Researcher: The target is a bacterial DUF4440 domain-containing protein.

Target sequence: MTTNELDSAIEQSHAALAAILRGDPTLYQALYSDADDVTLGNPFGPYAHGRQKVDATVAGAASHYRDGEVTGIDLIANYVSDDLACIVEVERGRTKVGGGAELVPVALRVTSVFRLERGNWKLVHRHADPITAPRPAASVISE

Starting minibinder: MDVYAYADLMSEAVEAGDYGRARRLMRQQLDESVAEIRASGGARDMIERKTDGVSYVLWILQQSFAEDPRAMAVIAELERLAKERLN

Predicted complex (target, then binder):
């Protein structure tokens, strides 16, 4: 049950990403747990904490993408227990961003945490950053 | 100038507290957007694309400066200006 159902939740997350890249936030929002402890770290600012803030952040991100597609998912690692799973991936796609006329490539390092809730694996945390190529050493220095 | 450049330059201006420069950059983006809409003959897809571009820049600023009330007040002013010019 747990491994097969987890694989299904992960596949749903990839379908939900594809929908995001087309401008539709609803599948990704549906993956998230209804719990108030959920979080989303996108690459643009502080973490969203709590279901309503997470929903708003997903909707805002999706609203600026058009006509996109997933071009690859690289599974790096997963760490699976009975009721909590951490999935580490590189998400690759292309999409039109912010009214741009051309599909541009996007790539993010992603950590997703799923929690088993009443028999369903629900997303409780996503961290995503664009550090998919080398960066200067000074980039770790905070202001 | 493309939408990424506008987002980066406006973010730099807001981070530095140079709100005058942020306003000038938003006006520049709006002027260019309106000019492109007019050149297209008011094409619906061009209006949508340029509205999306301005909205994206504002959204990036909102994400980046969510915890800075002075910055958020300026961003709200820029949003109002954008709505007036594009609607």
């Amino acid at each position: 049950m747990t491994t097969n159902e987890l694989d299904s939740a992960i596949e749903q997350s990839h379908a939900a990403l594809a929908a995001i890249l087309r401008g539709d936030p609803t599948l990704y929002q549906a993956l998230y747990s209804d719990a108030d402890d959920v979080t989303l770290g996108n690459p643009f600012g502080p973490y969203a904490h709590g279901r309503q803030k997470v929903d708003a952040t997903v909707a805002g991100a999706a609203s600026h993408y058009r006509d996109g597609e997933v071009t690859g998912i690289d599974l790096i690692a997963n760490y699976v227990s009975d009721d909590l799973a951490c999935i580490v991936e590189v998400e690759r796609g292309r999409t039109k961003v912010g009214g741009g006329a051309e599909l541009v490539p996007v790539a993010l390092r992603v950590t997703s945490v799923f929690r088993l809730e009443r028999g369903n694996w629900k997303l409780v945390h996503r961290h995503a950053d664009p550090i998919t190529a080398p960066r200067p050493a000074a980039s770790v220095i905070s202001e | 100038m493309d939408v990424y450049a506008y987002a980066d330059l406006m973010s730099e201006a807001v981070e530095a507290g140079d709100y005058g420069r942020a306003r000038r950059l938003m006006r520049q983006q709006l002027d260019e957007s309106v000019a492109e809409i007019r050149a297209s003959g008011g094409a619906r897809d061009m209006i949508e694309r340029k509205t999306d571009g301005v909205s994206y820049v504002l959204w990036i600023l909102q994400q980046s400066f969510a915890e800075d009330p002075r910055a958020m007040a300026v961003i709200a002013e820029l949003e109002r200006l954008a709505k007036e010019r594009l609607n």

Modeller: All structures and effects here are computed predictions, not measurements.

Researcher: Does the binder with Y4W and Q63D bind more poorly than the starting design, as my colleague thinks?

Modeller: Yes, far more poorly in the prediction, with no reliable placement on the target. Originally, binder Tyr4 rests on target Val97, and binder Gln63 on target Phe44. Tryptophan may be too bulky, or aspartate's charge may be unwelcome beside an aromatic ring.

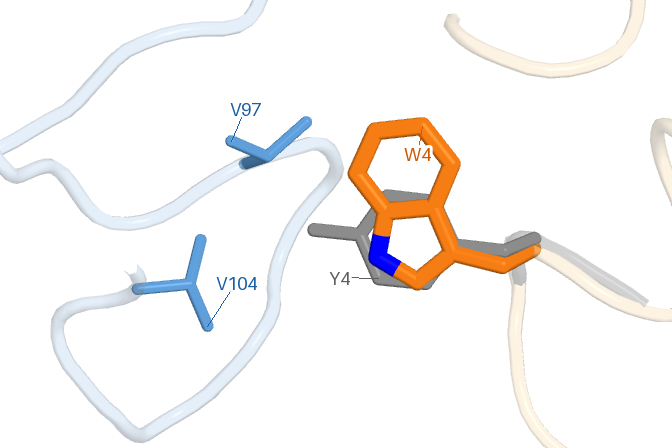
Y4W overlaid on the starting pose near target Val97 and Val104, with the old side chain gray, the new orange and target residues blue. These views use one predicted model apiece and draw its polar contacts as dashes; the description keeps to bonds found in a majority of the models.

Researcher: What affinity change is expected from E48I with I60T?

Modeller: A large predicted decrease, with no dependable pose. Binder Glu48 has no steady target contact, but Ile60 lies against target Phe44. Smaller, more polar threonine probably covers that ring less well, though the two mutations cannot be separated.

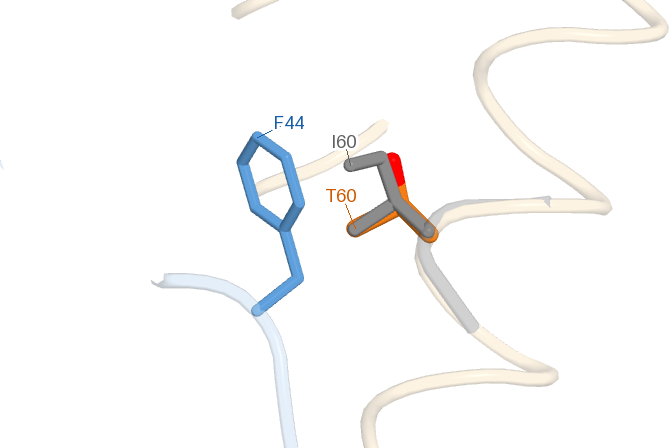
I60T overlaid on the starting pose beside target Phe44.

Researcher: Suppose Y4L and E84R are introduced. Is binding predicted to drop?

Modeller: No, it is predicted to rise, making this the current lead. Leu4, in the binder's first helix, only grazes target Val97, where tyrosine packs. Position 84, in the fourth helix, has no steady contact with either side chain. An aromatic ring at position 4 seems dispensable, but the contacts do not explain the gain.

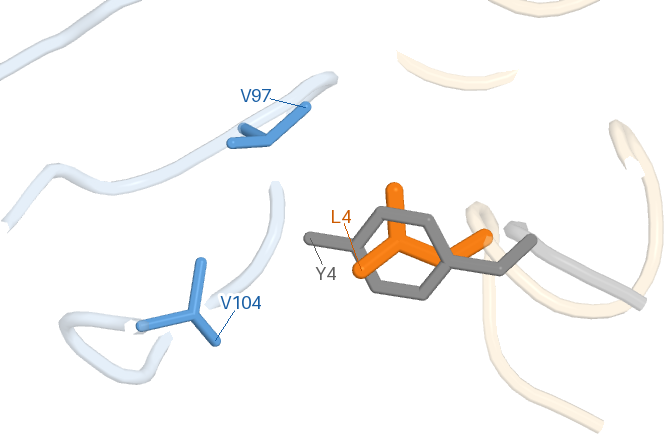
Y4L near target Val97 and Val104.

Researcher: Can you tell me whether L4R, R49F and I60H damage the interface?

Modeller: Yes, predicted binding suffers badly, and no pose is trustworthy. In the current lead, binder Arg49 hydrogen-bonds to the backbone of target Gly99, which a phenylalanine side chain cannot do. The other mutations put polar groups near target Val97 and Phe44. Any of the three could be responsible.

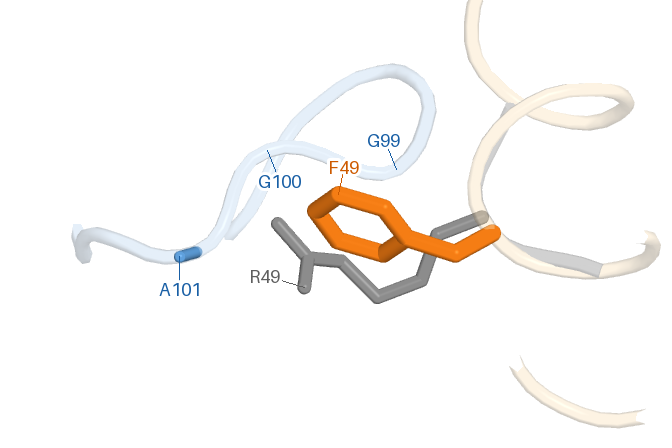
R49F overlaid on the current lead's pose near target Gly99, Gly100 and Ala101.

Researcher: My colleague expects weaker binding from D8S, D45E and V74H. Is that so?

Modeller: No, modelled binding is stronger, and this variant becomes the current lead. None of these positions steadily touches the target, before or after. Elsewhere, binder Asp52 gains a hydrogen bond to target His64, while binder Ser55 and the Tyr56 backbone lose theirs. The effect may be indirect, and no single mutation can take the credit.

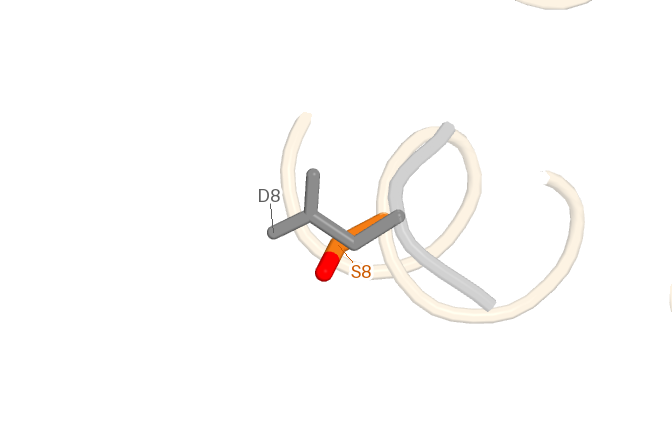
D8S, with no target residue close enough to be drawn.

Researcher: How is affinity expected to change with R49L and E67Q?

Modeller: It is predicted to fall sharply, with no clear placement. Leucine cannot replace binder Arg49's hydrogen bond to the target Gly99 backbone, a plausible cost that phenylalanine shares. However, binder Glu67, a loop residue resting on target Pro46, also loses its charge, so the cause is uncertain.

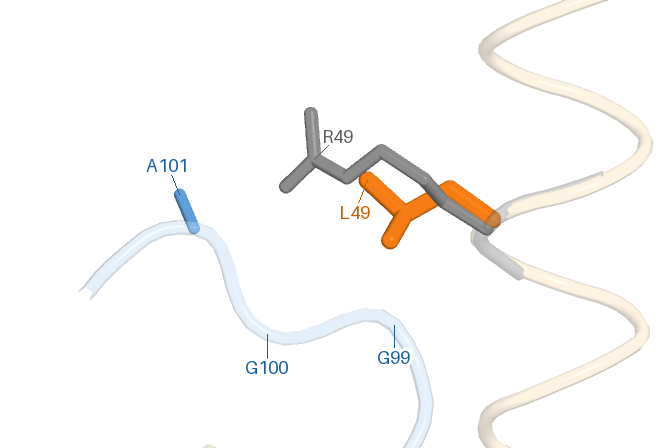
R49L overlaid on the current lead's pose near target Gly99, Gly100 and Ala101.

Researcher: Assume D2N, E15Q and R44E are added. Does predicted binding drop?

Modeller: No, it rises, and all three are carried into the current lead. Binder Glu15 brushes target Glu143, whereas Gln15 makes no steady contact. Removing a negative charge near another may ease repulsion, but that is an inference. Binder positions 2 and 44 have no steady contact either way, and their share is unknown.

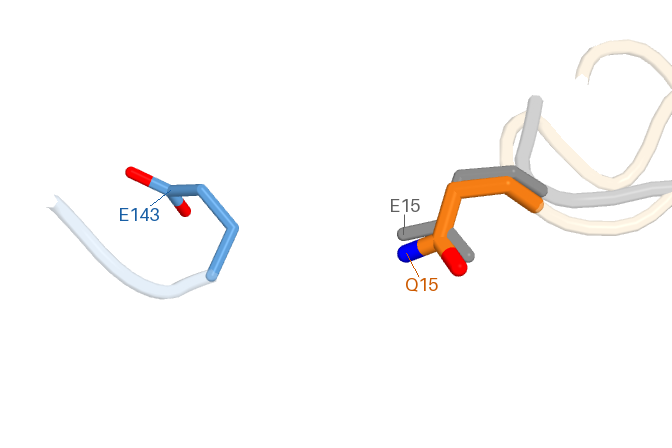
E15Q near target Glu143.

Researcher: Would W59Y, S64L and E67L harm the interface?

Modeller: Yes, severely in the model, which finds no convincing pose. Binder Trp59 spreads across target Phe44, Gly60, Ala61 and His64, a surface that tyrosine's smaller ring may not cover. Leucine also lacks the hydroxyl with which binder Ser64 bonds to the Phe44 backbone, and E67L alters the contact with target Pro46.

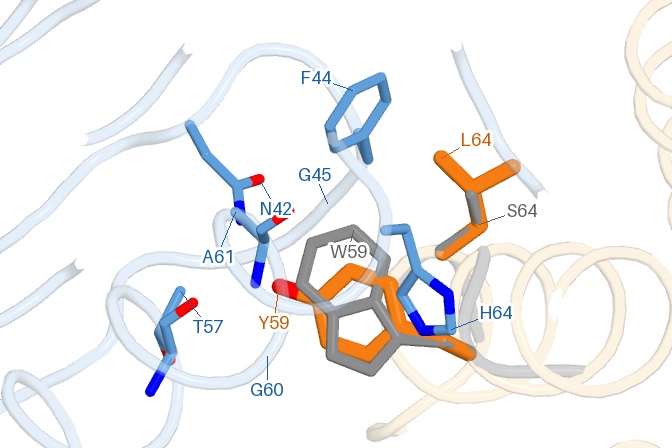
W59Y and S64L overlaid on the current lead's pose near target Phe44, Gly45, Gly60, Ala61 and His64.

Researcher: Is my colleague right that Q63M with E67D binds less well than the current lead?

Modeller: Yes, predicted binding is weaker. Binder Gln63, which in the current lead hydrogen-bonds to target Asn42, gives way to a methionine lying against target Thr57. The shorter Asp67 scarcely reaches target Pro46. The new nonpolar contact apparently does not make up for the lost bond and reduced packing.

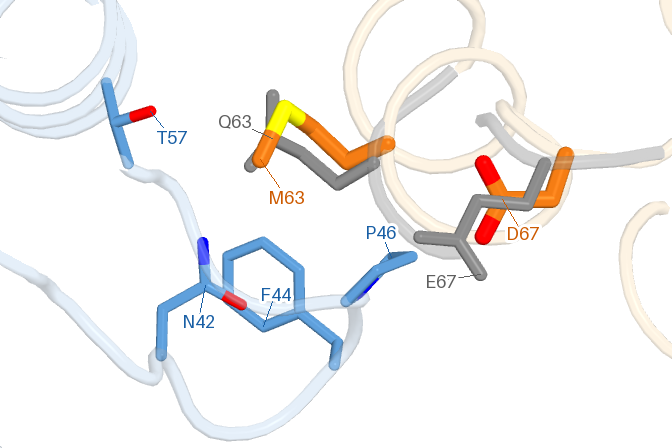
Q63M and E67D near target Asn42, Phe44, Pro46 and Thr57.

Researcher: What is the expected effect on affinity of V3R, Y56K and E67D?

Modeller: A steep predicted decrease, leaving the pose unresolved. Binder Tyr56 sits against target His64, Val97 and Gly98, and flexible, charged lysine is probably a poor substitute for its flat ring. Arginine adds another charge where binder Val3 skims Val97 and Gly98, while aspartate again shortens the reach toward target Pro46.

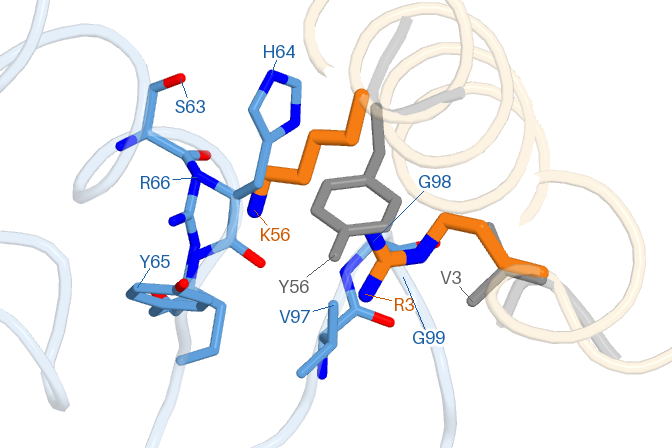
Y56K and V3R overlaid on the current lead's pose near target His64, Arg66, Val97 and Gly98.

Researcher: If I60M and S64E go in, is binding predicted to fall?

Modeller: Yes, a long way. Binder Met60 still packs against target Phe44, as isoleucine does. But Glu64 only brushes target Phe44 and Gly45, losing serine's backbone hydrogen bond. Binder Gln63 also trades its bond to target Asn42 for contact with Phe44. This suggests that packing on the ring is insufficient without the surrounding polar contacts.

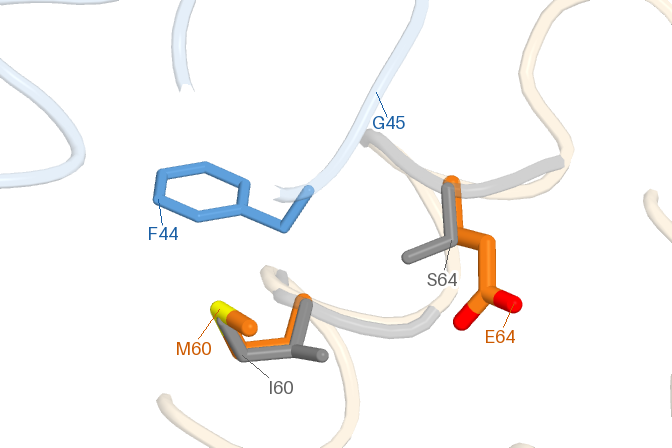
S64E and I60M beside target Phe44 and Gly45.

Researcher: Can you say whether D52T and Q63Y hurt the interface?

Modeller: Yes, predicted binding is far weaker, without a credible pose. Binder Asp52 hydrogen-bonds to both target His64 and the Gly99 backbone, and nestles against Gly98 and Gly99. Neutral, branched threonine may be unable to bridge them. Tyrosine may also be too large to reproduce binder Gln63's bond to target Asn42.

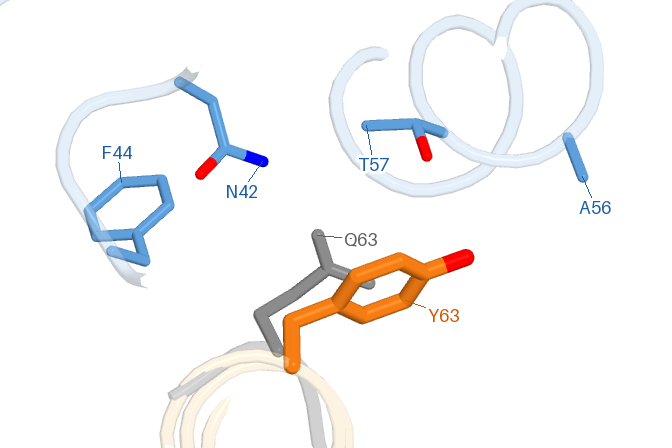
Q63Y overlaid on the current lead's pose near target Asn42, Phe44, Ala56 and Thr57.

Researcher: My colleague thinks G53P, S64T and E67Q weaken binding. Do they?

Modeller: Yes, greatly in the prediction, and the placement is uncertain. Binder Gly53, in the third helix, makes a backbone-to-backbone hydrogen bond with target Gly98. Proline adds bulk, lacks a backbone NH and tends to kink helices. Thr64 keeps a hydroxyl but may crowd target Phe44, and E67Q removes a charge beside target Pro46.

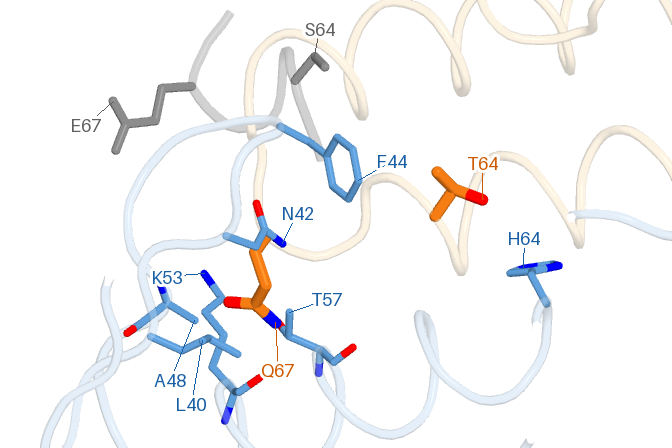
S64T and E67Q overlaid on the current lead's pose, with target residues including Asn42, Phe44 and Thr57.

Researcher: What affinity change should I expect from Y56F with S64Q?

Modeller: A predicted decrease. Binder Phe56 keeps tyrosine's contacts with target His64, Val97 and Gly98. Gln64, however, loses the backbone bond and just grazes target Phe44 and Gly45. Binder Gln63 again swaps target Asn42 for Phe44, and binder Leu4, which packs on Val97 in the current lead, loses that packing. The resemblance to the S64E variant points to position 64, without proving it.

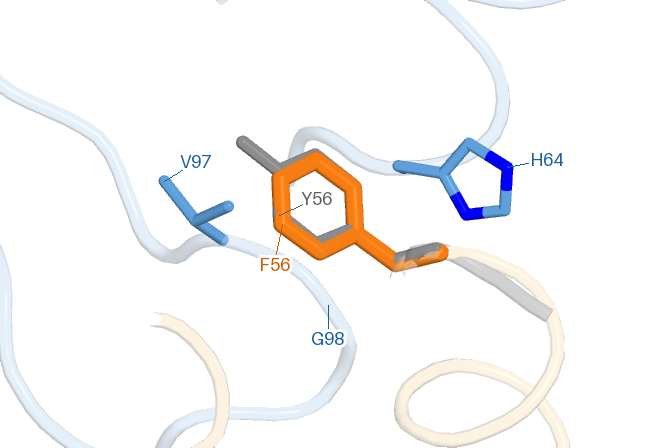
Y56F beside target His64, Val97 and Gly98.

Researcher: Assume L4Q, Y56F and W59R. Is binding predicted to drop?

Modeller: Yes, steeply, with no reliable pose. Since phenylalanine can preserve binder Tyr56's contacts, suspicion falls more on the other two mutations. Arginine puts a charge on the largely nonpolar target patch under binder Trp59, and glutamine replaces binder Leu4's hydrophobic contact with target Val97.

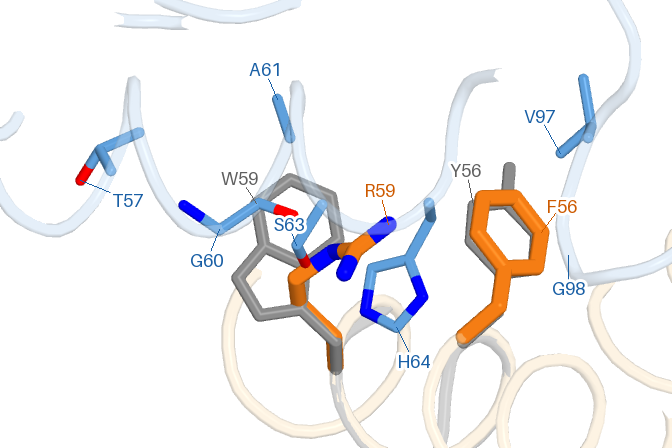
W59R and Y56F overlaid on the current lead's pose near target Gly60, Ala61, His64, Val97 and Gly98.

Researcher: Can you tell me whether I60R and S64T damage the interface?

Modeller: Yes, modelled binding suffers heavily, and no pose is dependable. These binder positions lie one helical turn apart and both engage target Phe44, Ile60 by packing and Ser64 by a hydrogen bond. Long, charged arginine and branched threonine may each disturb that close fit.

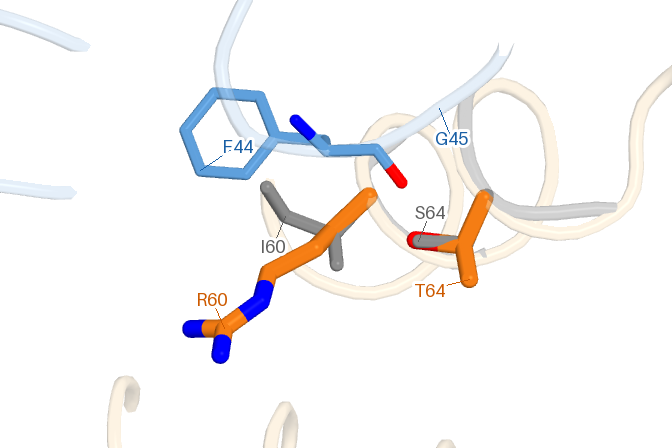
S64T and I60R overlaid on the current lead's pose beside target Phe44 and Gly45.

Researcher: Is the I60M and Q63Y variant a poorer binder, as my colleague believes?

Modeller: Yes, much poorer in the prediction, with its placement unresolved. Methionine can maintain binder Ile60's contact with target Phe44, so tyrosine displacing the bond to target Asn42 is a reasonable suspect. Yet both mutations appear in other strongly disfavored variants, and neither is cleared.

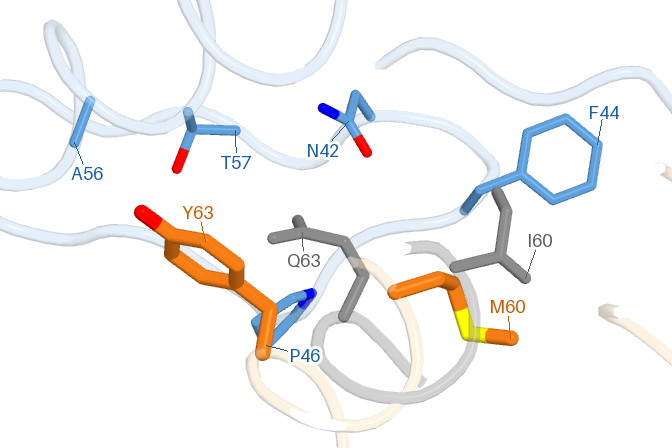
Q63Y and I60M overlaid on the current lead's pose near target Asn42, Phe44, Pro46 and Thr57.

Researcher: Which design is best overall?

Modeller: The one carrying D2N, Y4L, D8S, E15Q, R44E, D45E, V74H and E84R. Its interface is confidently modelled, and its predicted binding is far better than the starting design's.

Best design: MNVLAYASLMSEAVQAGDYGRARRLMRQQLDESVAEIRASGGAEEMIERKTDGVSYVLWILQQSFAEDPRAMAHIAELERLAKRRLN

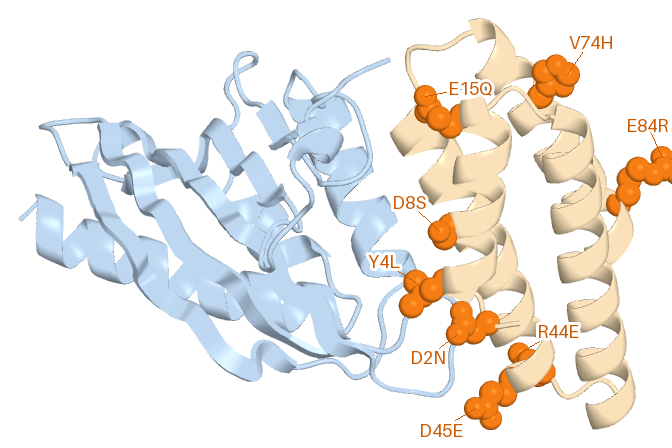
The final complex, with the target pale blue, the binder pale orange and side chains differing from the start as orange spheres.

Researcher: What does this target want from a binder?

Modeller: The predictions favor keeping the contact face of the binder's third helix, with gains coming from mutations around or away from it. Because the mutations come in groups, individual preferences remain inferences.

At the target's Val97 to Gly99 loop, they favor nonpolar Leu4, hydrogen-bonding Arg49, tiny Gly53 and an Asp52 that also reaches target His64. In the middle, they favor an aromatic ring at binder position 56 and broad Trp59 spanning target Phe44, Gly60, Ala61 and His64. At the other end, they favor hydrophobic Ile60 against target Phe44, small Ser64 bonding to its backbone, Gln63's amide for target Asn42, and Glu67's reach to target Pro46.

They argue against new charges on the nonpolar contacts, proline in the binding helix, anything larger than serine at binder position 64, and trading hydrogen bonds for hydrophobic bulk.